The target was a mobile element protein from Hyphomicrobiales, or possibly one domain of it. Its binding site was a mostly helical surface with a short stretch of loop, mixing charged and hydrophobic side chains.

Target sequence: MPTSSCYGLSPTNEEERIYLESLIREDFERCHPDDTFDDLKRRASFSKEDKGLLRDWMAVAARRAAADPARTSRLTTAA

The starting design was an 81-residue minibinder: SRHVEYEKVSAEVDKLEVKLEAEYKREGSDSLRTQLAFLIEIRILAANGNVGRLERFLNKIASESKDMERLAKKVLKIINQ

Structure prediction before any mutation:
């Protein structure tokens, strides 16, 4: 029963997620020197508190992305 | 109440952020980068009502600069009355 764990992911969604994470990864790790953003993501699967923390940091990333004029023009191409 | 404290904390963070972003643009120092990151965590902890963690974080980061020390004192006053 083989499964492809990476199959079916949209390249656009993954690229956008990677971009958003890049906007806040270093800031998170500066505030939490004994932690990493990747470990936070892993814990969010089974920790309600860490899921909330991840969500809040990603919301900051989204606000930063929306404030970027070049990225904002890209985000408004669909309708 | 906690709702009012949150708005007051956010206002103080916003003021310092404008100042530090301008300084970072001119100097680009590692300390300024770190201080800007601390402002993000302060907003998140305040928004979650996590007073104990916010207090411990503020005490930990106050030594980073005079600006951080001043902000930490203001925010500690807001949350502790």

All structures and binding outcomes here were computed, and none was tested in an experiment. Each mutant was a change to the best binder so far, called the parent, and its mutations were carried forward only if it outranked that parent.

The first mutant was D30->E in helix 2, where the aspartate formed a salt bridge and a backbone hydrogen bond with target R30. Predicted engagement with the target remained steady. Glutamate kept both interactions, probably because it offered the same charge, although it also came close to the target's acidic E26.

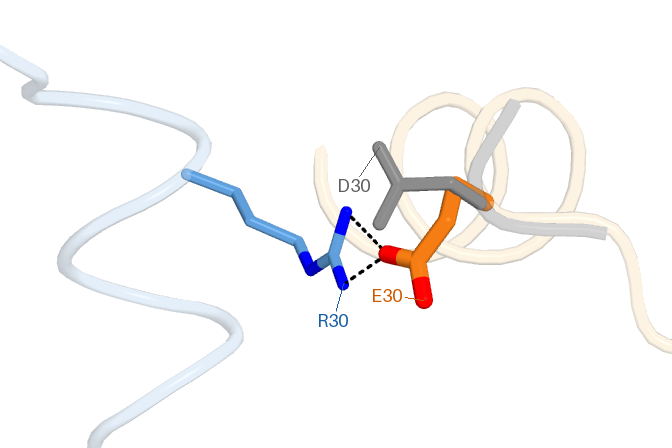
D30->E beside target R30, with the old side chain in gray, the new one in orange and the target in blue. Each close-up shows one of several predicted models, with close polar atoms joined by dashes; the text counts only contacts that most of the models share.

G52->D/K60->R changed two helix 3 residues, neither in steady contact with the target. The modeled hold was tighter, and this mutant became the parent. D52 still made no lasting contact, but R60 hydrogen-bonded to the backbone of target C31. That bond was a plausible source of the gain, though neither mutation was tried alone.

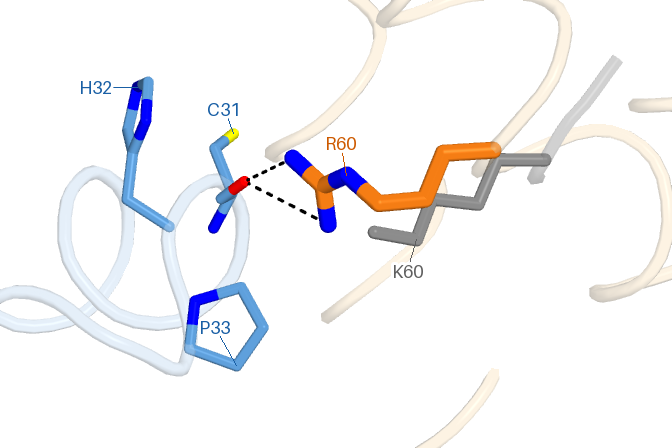
K60->R with target C31, H32 and P33.

I44->W/F57->V replaced a helix 2 isoleucine resting on target D56 and W57, and a helix 3 phenylalanine against target C31. It behaved as a severely compromised binder in the prediction. No reliable pose emerged, so crowding by tryptophan and a gap left by valine were only possible explanations.

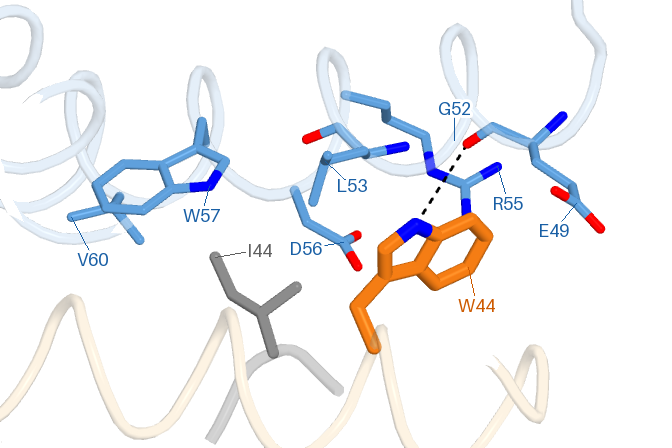
I44->W among target residues including L53, D56 and W57.

I40->W enlarged a helix 2 residue that lay against target D27, W57 and V60. Adding it to the parent loosened the predicted grip. Tryptophan kept the latter two contacts but lost D27, while binder I44 picked up target V60. The broad ring may have fitted this spot less well than compact isoleucine.

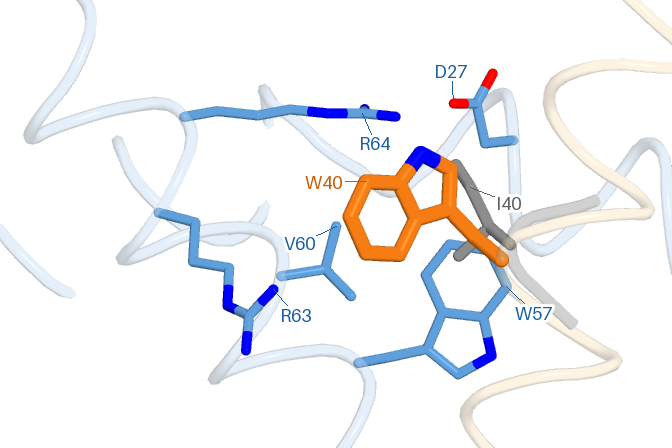
I40->W with target D27, W57, V60, R63 and R64.

F38->L altered the helix 2 phenylalanine that leaned on target C31. Engagement was predicted to stay level. Leucine reached the same cysteine, suggesting that this contact did not require an aromatic ring.

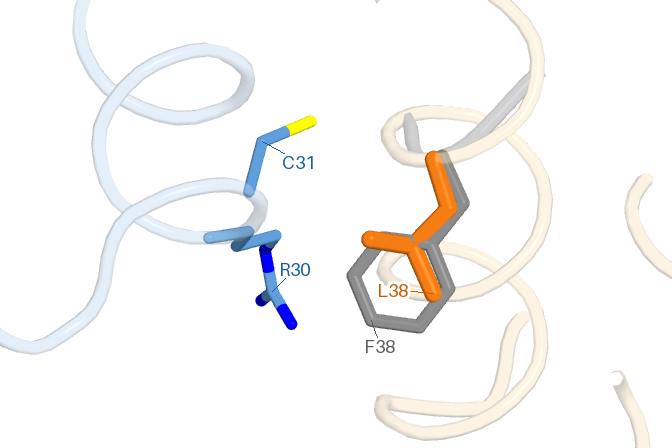
F38->L beside target R30 and C31.

F38->N swapped that same ring on target C31 for a small amide. The computed hold was neither tighter nor looser. Asparagine only grazed the cysteine, binder A37 and E41 lost their packing against target R30 and W57 respectively, and binder R53 approached the like-charged target R43. Close packing at position 38 therefore seemed dispensable.

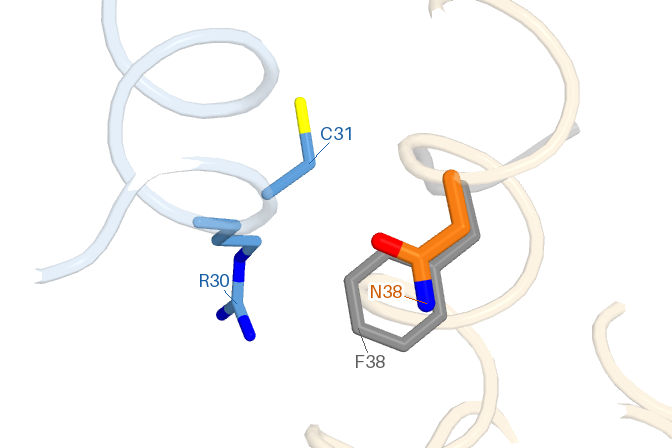
F38->N beside target R30 and C31.

F57->L trimmed the other phenylalanine on target C31, the one in helix 3. The mutant was modeled as a weaker binder. Leucine had no steady target contact, and binder R33 ended up near the positive target R64. This position apparently needed the ring's reach to meet the cysteine.

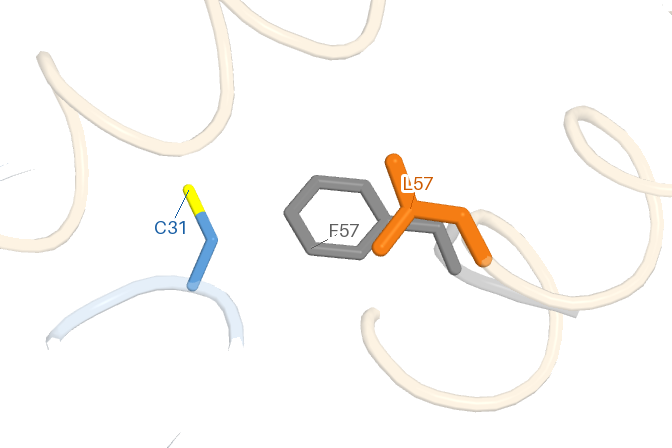
F57->L beside target C31.

E41->M replaced a helix 2 glutamate that nestled against target C31, H32 and W57 and hydrogen-bonded to the last two. The swap left the predicted grip essentially unchanged. Methionine gave up the hydrogen bonds but touched all three residues plus target L53, while binder R53 stopped packing against target E49. Extra hydrophobic contact may have offset the lost bonds.

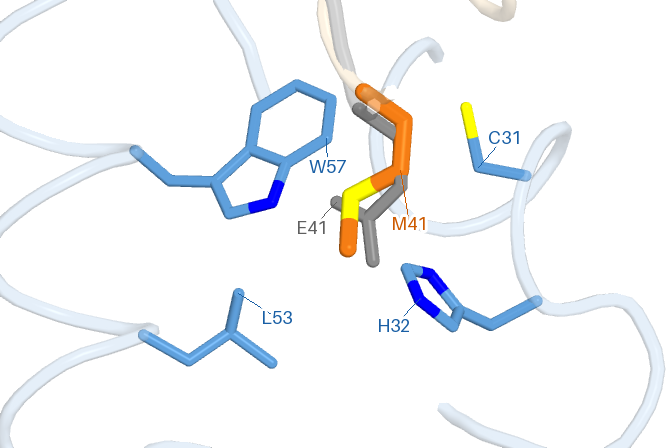
E41->M with target C31, H32, L53 and W57.

F38->Q put glutamine in place of the helix 2 ring on target C31. Predicted engagement faded. Glutamine scarcely met the cysteine, and binder E41 lost its packing against target W57. Both changes had been tolerated with asparagine, so the contacts did not explain the difference.

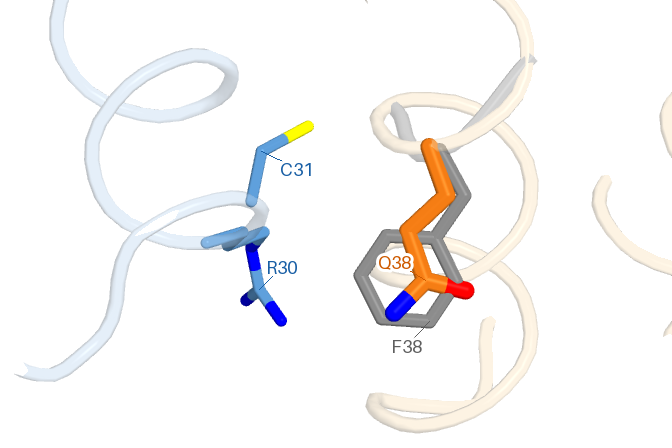
F38->Q beside target R30 and C31.

N50->L changed a residue in the loop between helices 2 and 3 that had no stable target contact. The computed hold tightened, making this mutant the new parent. Leucine settled against target E49 and L53, while binder I44 gained contact with target L53 and binder F57 with target H32. A nonpolar side chain here probably extended the hydrophobic interface and helped seat both helices.

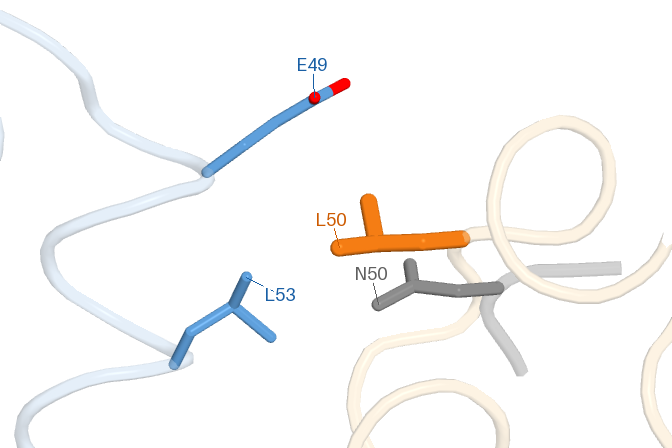
N50->L with target E49 and L53.

R33->H/E41->R altered two charged residues in helix 2. R33 had formed salt bridges with target E26 and D27 while lying against target R30, and E41 had touched target C31 and hydrogen-bonded to target H32 and W57. The pair gave a far poorer predicted binder. Histidine traded the salt bridges for hydrogen bonds to target D27 and R30. Arginine kept target C31 and H32 but lost W57, and binder F57 parted from target H32. Lost charge pairing and the missing tryptophan contact could both have contributed.

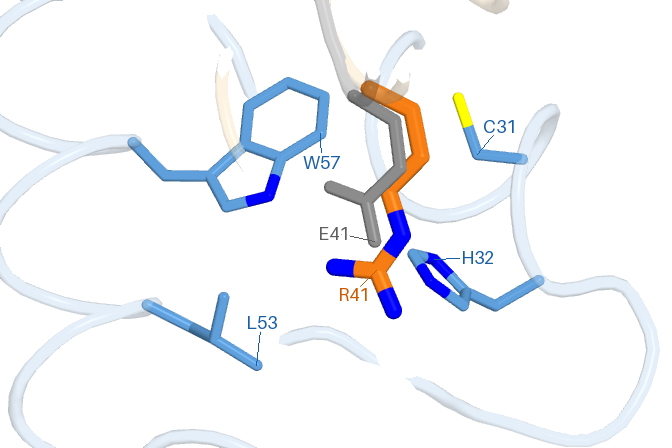
E41->R with target C31, H32, L53 and W57.

A47->L enlarged a helix 2 alanine that just brushed target D56. Placing it on the parent left the modeled grip about the same. Leucine made equally little contact, suggesting that this position lay at the rim, with little surface to bury.

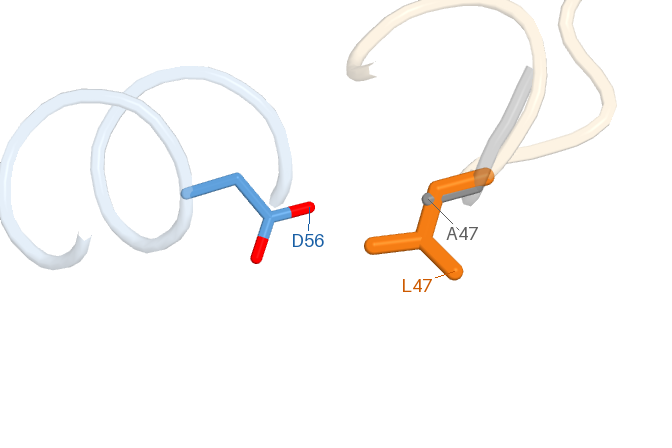
A47->L beside target D56.

L45->W replaced a helix 2 leucine that sat against target L53. Engagement was predicted to weaken. Tryptophan still touched that residue, but binder I44 no longer did, and binder L50 lost both target E49 and L53. The bulky ring seemed to keep its own contact at its neighbors' expense.

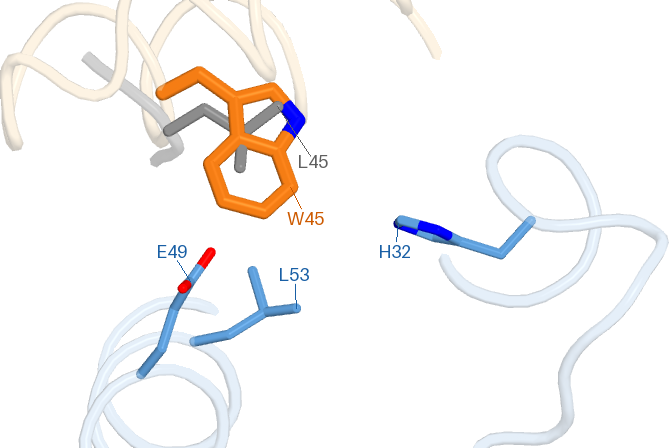
L45->W with target H32, E49 and L53.

L45->K/R60->I removed both the leucine on target L53 and the arginine bonded to the backbone of target C31. The expected hold was much looser. Lysine only skimmed target H32, isoleucine found no steady partner, and binder F57 lost target H32. Each mutation plausibly hurt, one by putting charge on a hydrophobic patch and the other by removing a hydrogen-bond donor, but their effects could not be separated.

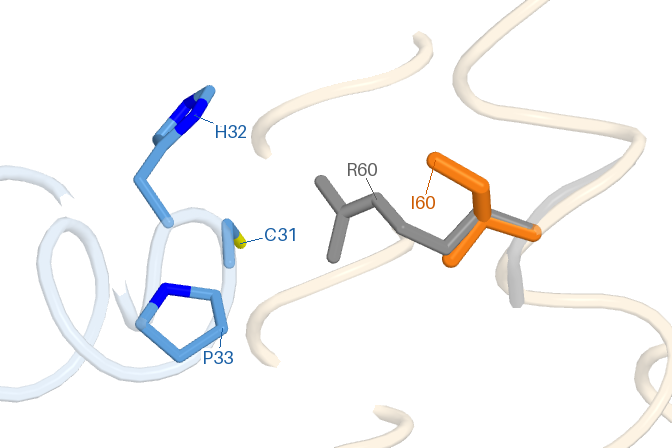
R60->I with target C31, H32 and P33.

R60->Q changed only the arginine that bonded to the backbone of target C31. In the prediction, it bound about as well as the parent. Glutamine made the same hydrogen bond, which suggested that a donor mattered more here than a positive charge.

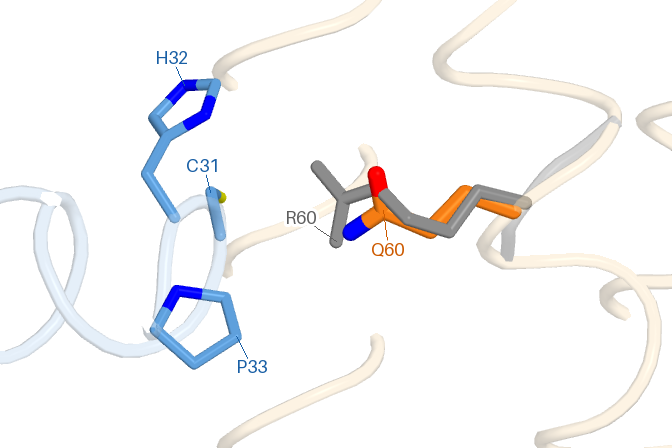
R60->Q with target C31, H32 and P33.

E41->F/L45->R replaced the glutamate against target C31, H32 and W57, along with the leucine on target L53. Together they greatly loosened the predicted grip. The binder could not be placed on the target with confidence. A rigid ring in a snug site and a charge beside a hydrophobic patch were both possible causes.

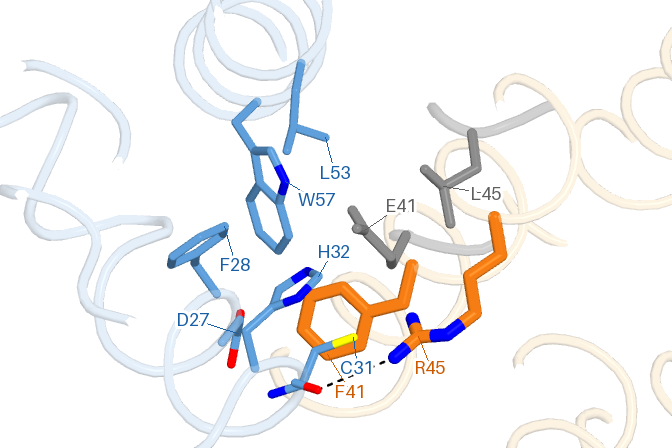
E41->F/L45->R among target residues including C31, H32, L53 and W57.

F38->M/E41->I changed two residues touching target C31, the second also hydrogen-bonded to target H32 and W57. Predicted engagement fell sharply. Methionine stayed on the cysteine, but the pose shifted, leaving isoleucine against target D56, W57 and V60. Binder D30 lost its salt bridge and hydrogen bond to target R30, while binder R33 gained a backbone hydrogen bond with target R64. Branched isoleucine may have been unable to fill the space that glutamate or methionine had occupied at 41, though neither mutation was tested alone.

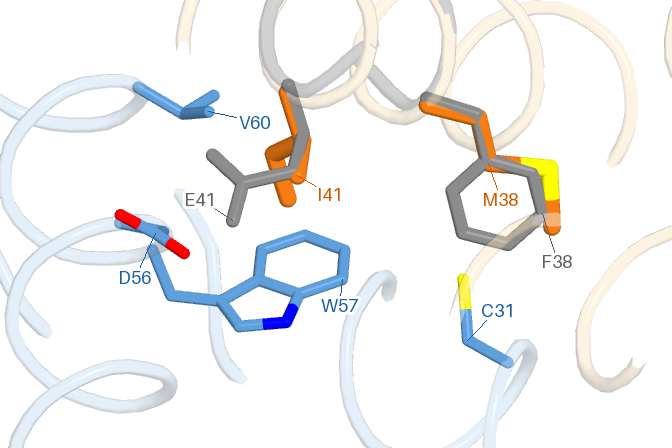
F38->M/E41->I with target C31, D56, W57 and V60, with the old binder laid onto the new pose.

The best design overall carried N50->L/G52->D/K60->R. It had a confidently modeled interface and was predicted to bind far better than the starting design.

Final sequence: SRHVEYEKVSAEVDKLEVKLEAEYKREGSDSLRTQLAFLIEIRILAANGLVDRLERFLNRIASESKDMERLAKKVLKIINQ

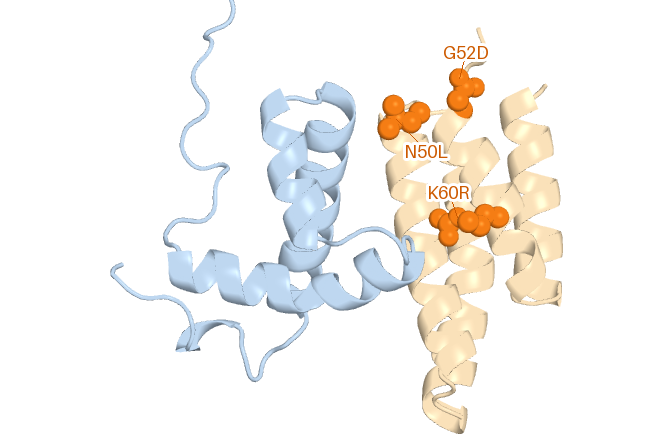
The final complex, with the target in pale blue, the binder in pale orange and side chains that differ from the start as orange spheres.

Against this target, the predictions favored a central helix combining polar anchors with moderately sized hydrophobic side chains. At one end, an acid at binder position 30 paired with target R30, and binder R33 paired with target E26 and D27. In the middle, position 41 met target C31, H32 and W57, through either glutamate or flexible methionine. Binder I40, I44 and L45 covered the patch formed by target L53, W57 and V60, and a leucine at loop position 50 extended that cover. In helix 3, the models favored phenylalanine at 57 and a hydrogen-bond donor, arginine or glutamine, at 60.

Binder position 47 tolerated leucine, and 38 accepted leucine or asparagine but fared worse with glutamine. The predictions argued against tryptophan at 40 or 45 and against shrinking F57. The largest predicted losses all came from changing two interface residues at once, with 41, 44 or 45 among them.